# Fitting a nanobody to a cold-shock protein

The target was a cold-shock protein from the Bacteroidota/Chlorobiota group: MQKGKLKFFDTSRGFGFIEPLDGGEDVFLHANNLAGMTSGEDLRDGQTIEYETEETEKGLSALNASPAEEAGGVR

The starting binder was a 126-residue nanobody: QVQLQESGGGLVQPGSSLRLSCAASGFTSDDAVEHWVRQAPGKGPEWVSVIEVVSGRTNYATSVKGRFSISRDNPSKTLYLQMNSLRPEDSAVYYCARTDIELDSSGDYVRGRSYRGQGTQVTVSS

Here is the predicted structure of the unmutated complex.
């Protein structure tokens, strides 16, 4: 799993881009690759996203993407 | 063939403004996401701003929000970055970049090809 910051997510068209925290090429995120119960409407700009990458001939795409669990979130 | 050419960089004092331009040609679709990315010496690339060409939606890195403004003149296909209240830490090579957005046979929006220009230097120093 990698982490990145959500640049934006366009809910009307169902895609967005993630800037990897470790640098490198931007990662494309399609709504169909959101994990579990995650909805694009729940995503916010700048939010940390956990994801896996798939290399395609057009570039990197995200798989199984969801908001990252925040540190200390166990109450 | 797609070409991106940045211009407008220079040496300025802190507090000054600059406007960067990115002329784009050779693409056949206006459905795209266009960005500014910067890279300072000894650092990795840092995303600065993004615009969705079709919707006009924009976003900014927190380090520049409120000082920088991205815009696009759609008829001329020219991307701009207005940089106000410049600081020494804004010094970097600024690149424009574009990723085409395509519609696949299932009706899903997917990423197309990505392009990046050669960069323009911005130096903020007293």

The site centered on the target's F8, F15 and F17, aromatic residues on its strands. Around them lay charged target residues, including K7, D10, R13, D26, D45 and K58. The nanobody met this surface with its three binding loops, CDR1 to CDR3, and its framework residue W47.

Numbering runs sequentially along each chain, with no antibody scheme. Every swap was in the binder, and each variant was built on and compared with the best so far, the working design. All structures and binding outcomes here were computed, not measured.

## The aromatic face and the loops around it

The first variant swapped V to Y at position 33 in CDR1, where valine rested against target F8, F15 and F17. Relative to the working design, this made the predicted interaction far weaker. No reliable pose emerged, but tyrosine was probably too bulky for a space that suited a small, branched side chain.

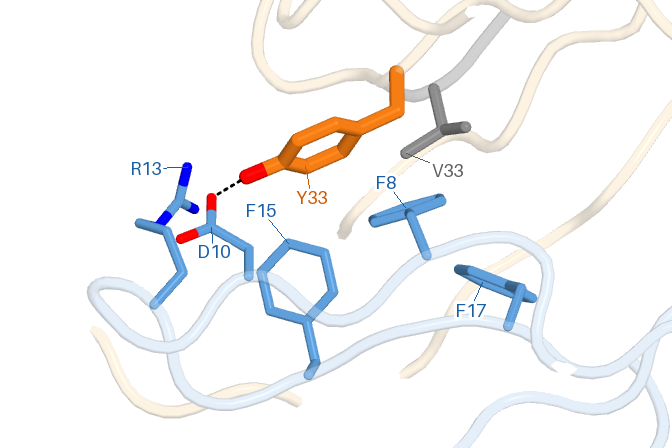
V to Y at position 33, with the old side chain gray, the new one orange, and target residues including F8, F15 and F17 blue. The close-ups each come from a single predicted structure, whose polar contacts are dashed; only those that persist from model to model count as bonds in the text.

Next came G to L at position 112 and S to D at position 114, both CDR3 residues that only brushed target K58. This mutant was expected to bind less avidly than the working design. Its placement was uncertain, so contacts could not explain the loss, though leucine may have crowded or stiffened the loop.

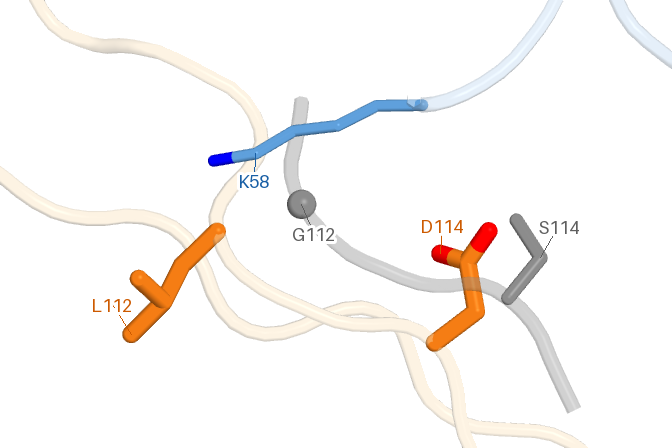
G to L at position 112 and S to D at position 114, beside target K58.

Another variant paired R to T at position 111 with G to W at position 112. The arginine hydrogen-bonded to the backbone of target D26, K58 and L60 and lay against target F28, K58 and G59, while the glycine grazed that same lysine. Predicted binding suffered badly, and the model found no convincing arrangement. Threonine's short reach, tryptophan's bulk or both could have been responsible.

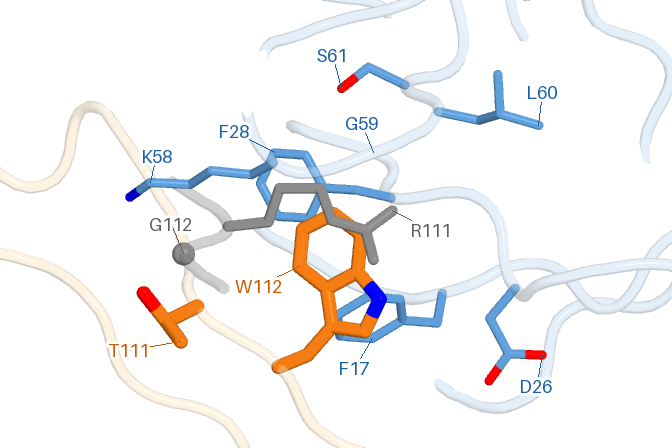
R to T at position 111 and G to W at position 112, near target D26, F28, K58 and L60.

R to Y at position 57 in CDR2 came with R to M at position 111. Binder R57 had bonded to the backbone of target F9 and formed a salt bridge with target D10, while binder R111 held the patch around target F28. The swaps yielded a binder predicted to grip about as firmly, and the working design stayed unchanged. Binder Y57 leaned on target F8 and hydrogen-bonded to target D45, and binder M111 lay along target F28, K58, G59 and L60. New packing may have offset the lost polar bonds.

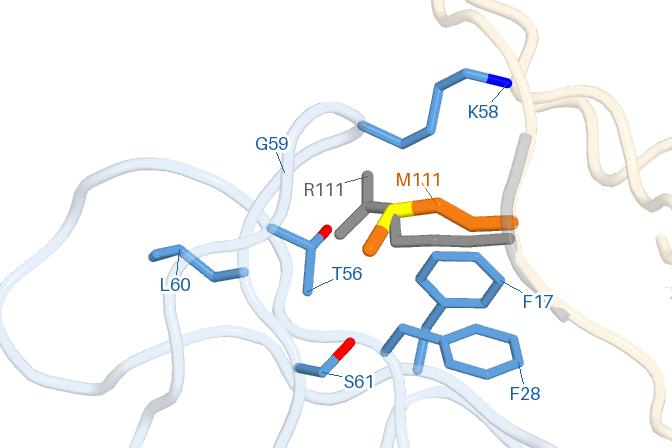
R to M at position 111, with target F28, K58, G59 and L60.

Y to H at position 109 replaced a CDR3 ring resting on target R13 and F15, while R to N at position 111 shortened the side chain that reached the target backbone. The model indicated a loss in affinity, without a dependable pose. Both replacements were smaller and polar, and perhaps covered the target's phenylalanines less well.

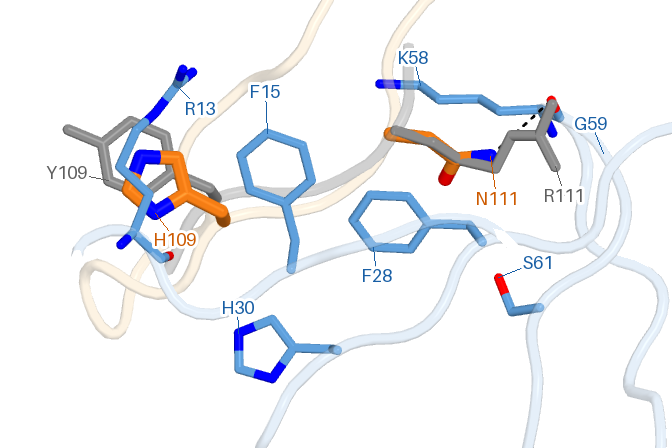
Y to H at position 109 and R to N at position 111, near target R13, F15, F28 and K58.

The next variant combined N to K at position 59 in CDR2 with Y to W at position 109. The asparagine had hydrogen-bonded to target D45 and the backbone of target K7, and the tyrosine had covered target R13 and F15. Together the swaps weakened the predicted interaction. The new contacts could not be established, but lysine may have been repelled by target K7, or tryptophan may have fitted poorly.

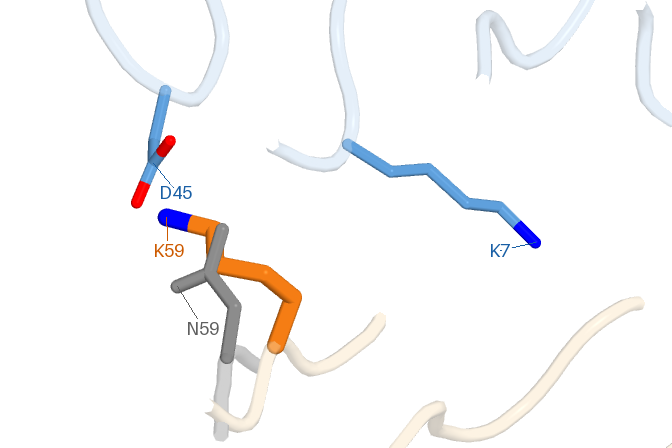
N to K at position 59, with target K7 and D45.

## The charged edges of the site

R to E at position 113 reversed the charge of a CDR3 residue that scarcely met target K58. This mutant was expected to bind more avidly, and it became the working design. Binder E113 settled against target K58, and binder R111 gained contact with target F17. Putting a negative charge in place of a positive one beside a lysine likely helped the loop approach.

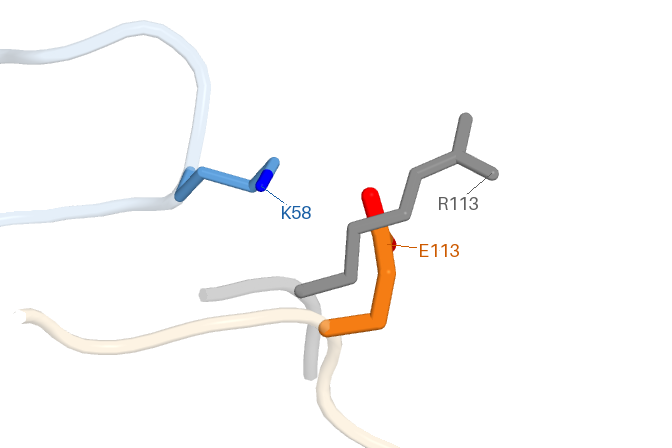
R to E at position 113, beside target K58.

E to R at position 52 in CDR2 was tried with T to R at position 99 in CDR3. The glutamate had bridged to target R13 despite sitting near the like-charged target D10, and the threonine had rested on target F17. Modelled binding suffered. Binder R52 paired with target D10 and touched target F8 and F15, but now faced the positive target R13, while binder R99 only skimmed target F17 and K58. Binder H35 also lost its hydrogen bond to target K7. The variant seemed to trade one repulsion for another while loosening a central contact.

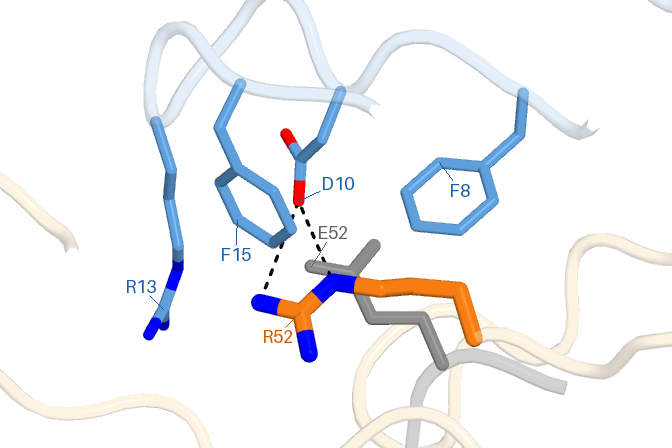
E to R at position 52, among target F8, D10, R13 and F15.

Then came R to H at position 57 and V to M at position 110. By now binder R57 touched target F8, bonded to the backbone of target F9 and bridged to target D45, whereas the CDR3 valine barely reached target F28. The resulting binder was predicted to grip more firmly, and both swaps were kept. Binder H57 stayed against target F8 and hydrogen-bonded to target D45, while binder M110 remained peripheral. A compact ring may have suited position 57, but the contacts did not clearly explain the gain.

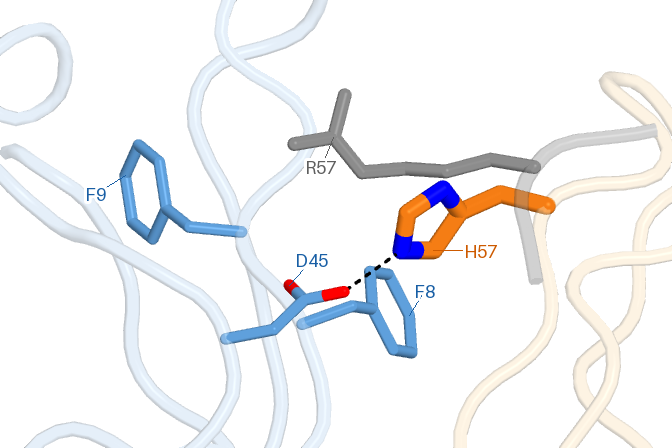
R to H at position 57, with target F8, F9 and D45.

Y to F at position 109 removed the hydroxyl from the ring on target R13 and F15, and G to D at position 112 added an acid where glycine had grazed target K58. Predicted affinity fell relative to the working design. Phenylalanine kept the ring's contacts and aspartate formed a salt bridge with target K58, but the bridges from binder E102 to target K58 and from binder R111 to target D26 disappeared. The new charge pair may simply have displaced existing ones.

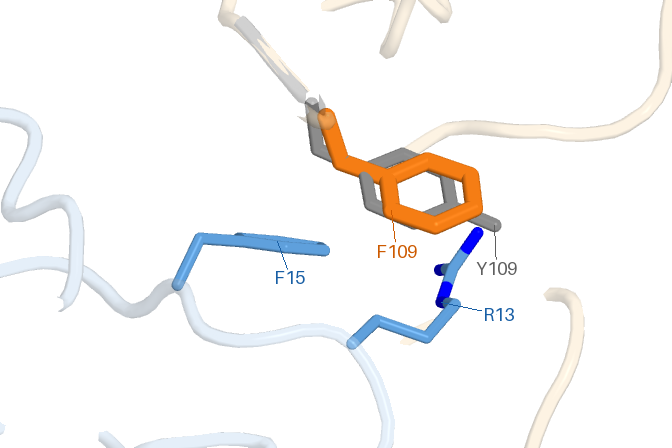
Y to F at position 109, against target R13 and F15.

R to W at position 111 was paired with E to D at position 113. Besides its packing and backbone bonds, the arginine now bridged to target E25 and D26, and the glutamate both lay against and bridged to target K58. These swaps made the computed interaction much weaker. Binder W111 spread across the target from D26 to F28 and from K58 to L60, but made none of arginine's polar bonds. Binder D113 kept its salt bridge, while binder E102 lost its own. Broad contact from a rigid ring apparently could not cover the losses.

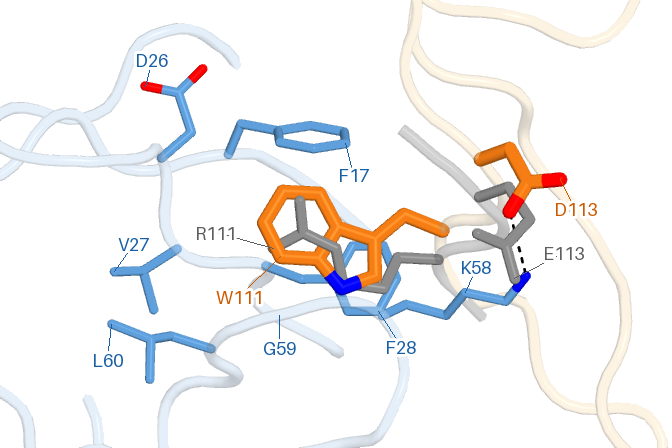
R to W at position 111 and E to D at position 113, near target D26, F28, K58 and L60.

D to W at position 31 in CDR1 and E to Y at position 52 exchanged acids that both formed salt bridges with target R13. The mutant was expected to bind far less avidly. Binder W31 lay on that arginine, and binder Y52 touched target F8 and F15 and hydrogen-bonded to target D10. Elsewhere, binder H35 lost its bond to target K7 and binder V50 left target F8. Stripping target R13 of its charge partners was a plausible cause, along with crowding.

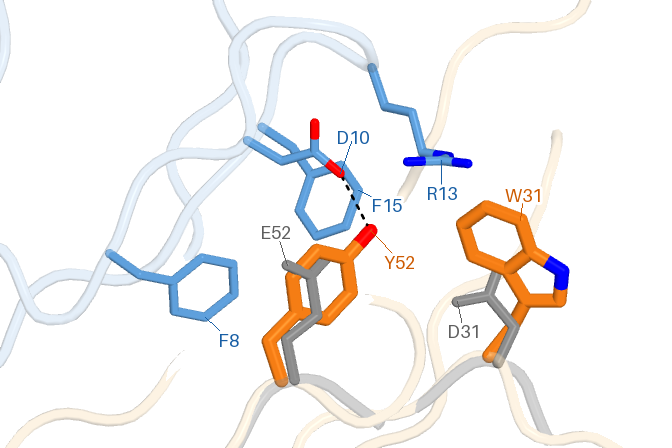
D to W at position 31 and E to Y at position 52, with target F8, D10, R13 and F15.

## CDR2 and the CDR3 flank

S to G at position 55 changed a CDR2 residue with no lasting target contact, and E to D at position 102 shortened a CDR3 acid bridged to target K58. The model showed a gain in affinity, and this variant became the working design. Binder G55 lightly touched target D10 and R13, while binder D102 gave up the salt bridge. Binder V54, H57 and N59 gained packing against target R13, D10 and K7, respectively, as some contacts with target D45 faded. Glycine may have let CDR2 settle closer, although neither swap was tested alone.

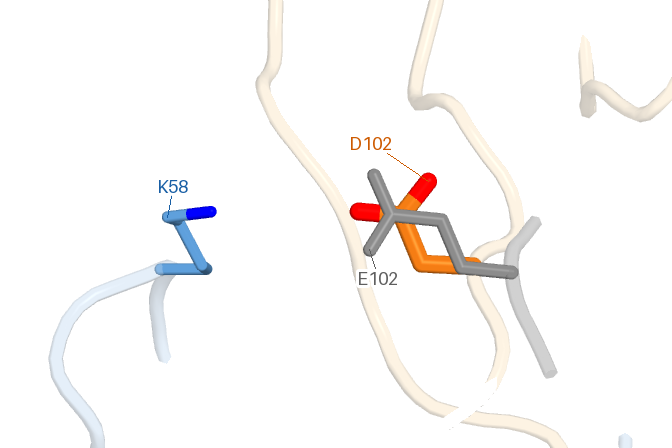
E to D at position 102, beside target K58.

V to A at position 54 and Y to V at position 109 trimmed side chains that both leaned on target R13, with the tyrosine also covering target F15. Predicted binding suffered. Binder A54 hardly reached target R13, and binder V109 held only target F15. The arginine's long side chain had probably lost useful cover.

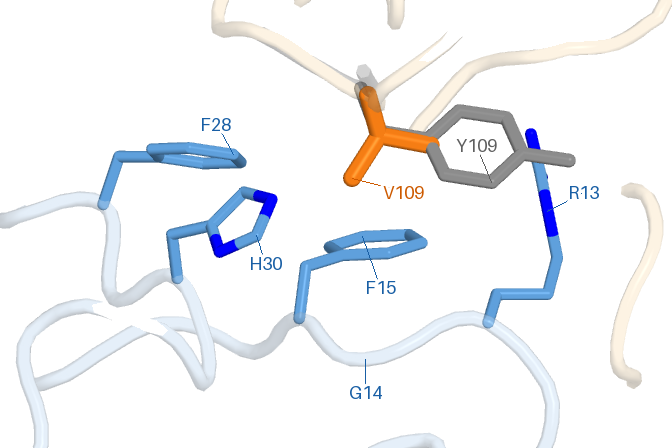
Y to V at position 109, near target R13, F15, F28 and H30.

V to L at position 50 lengthened a CDR2 side chain that sat against target F8. It yielded a binder predicted to grip less firmly than the working design. Leucine reached target K7 as well, but binder H35 lost its hydrogen bond to that lysine, and binder H57 and N59 shifted their contacts back toward target D45. One extra carbon seemed enough to disturb the neighbors.

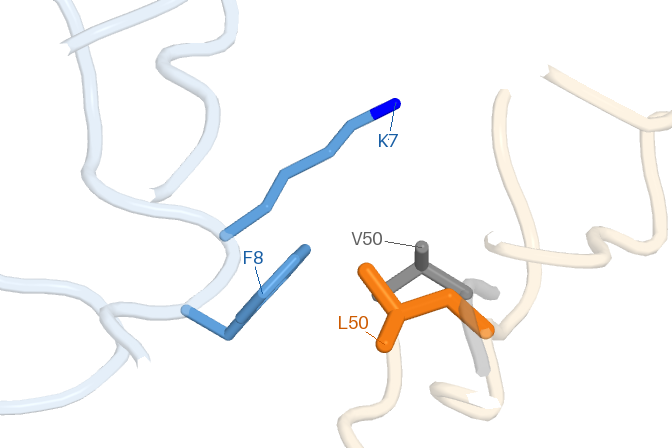
V to L at position 50, with target K7 and F8.

D to S at position 108 came with Y to Q at position 109. The CDR3 aspartate had skimmed target H30 and N32, and the tyrosine had lain on target R13 and F15. After these swaps, the binder showed a loss in computed affinity. Serine still brushed target H30, and glutamine retained target F15 but not R13, again suggesting that covering the arginine mattered.

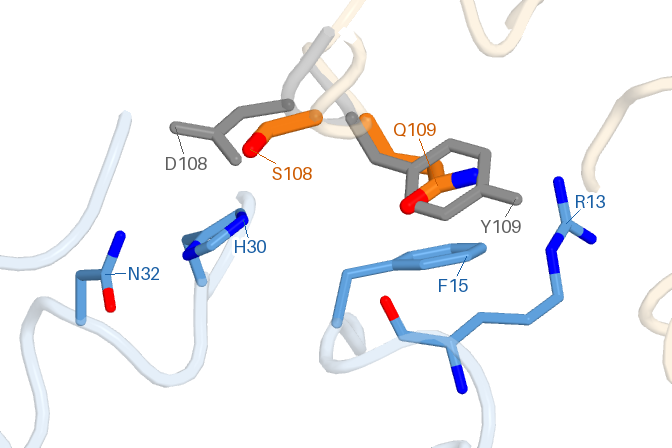
D to S at position 108 and Y to Q at position 109, near target R13, F15, H30 and N32.

G to Y at position 112 was tested alone, at the glycine that lightly touched target K58. Relative to the working design, it made the predicted interaction far weaker. No trustworthy pose was available to show why, but the loop likely needed glycine's small size or backbone freedom.

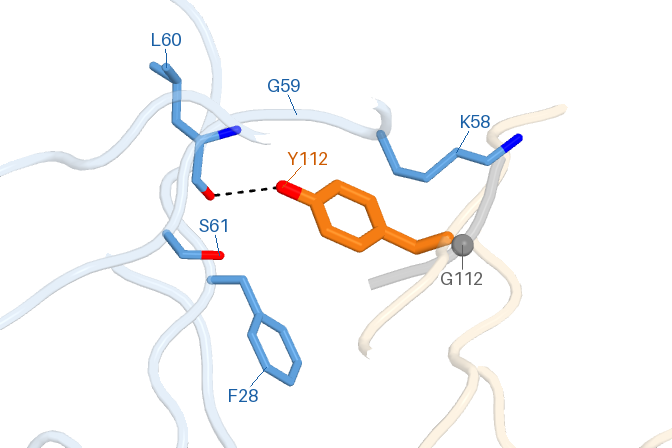
G to Y at position 112, near target F28, K58, G59 and L60.

## The whole interface

The best design overall carried S to G at position 55, R to H at position 57, E to D at position 102, V to M at position 110 and R to E at position 113. It was predicted to bind far better than the start, with a confidently modelled interface.

Its sequence was: QVQLQESGGGLVQPGSSLRLSCAASGFTSDDAVEHWVRQAPGKGPEWVSVIEVVGGHTNYATSVKGRFSISRDNPSKTLYLQMNSLRPEDSAVYYCARTDIDLDSSGDYMRGESYRGQGTQVTVSS

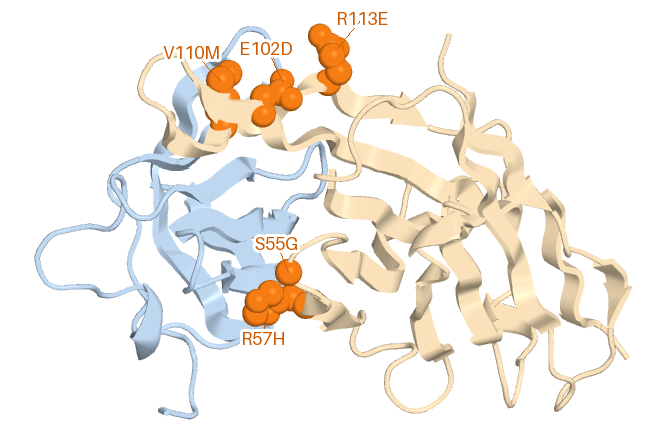
The final complex, with the target pale blue, the binder pale orange and side chains that differ from the start as orange spheres.

## What this target wants from a binder

Over the target's F8, F15 and F17, the predictions favored modest, mostly nonpolar side chains, supplied by binder V33, V50, T99 and I101. Enlarging position 33 or 50 was enough to weaken predicted binding. Beside this center, binder H35, W47 and N59 held target K7, and binder H57 lay against target F8 and D10.

At the edges, the predictions favored complementary charge backed by packing. Target R13 was best served by acids at binder positions 31 and 52, with V54 and Y109 of the binder covering its side chain. Every variant replacing that tyrosine fared worse, though each carried a second swap. Target K58 favored glutamate over arginine at binder position 113. Binder position 111 appeared to want a long, flexible side chain: arginine reached both the target backbone and target E25 and D26, while methionine was tolerated in one pairing.

The predictions argued against adding bulk over the aromatic center, removing the partners of target R13, or replacing binder G112. They also favored judging each swap by its effect on the neighbors, since a new contact often came at the expense of an existing one.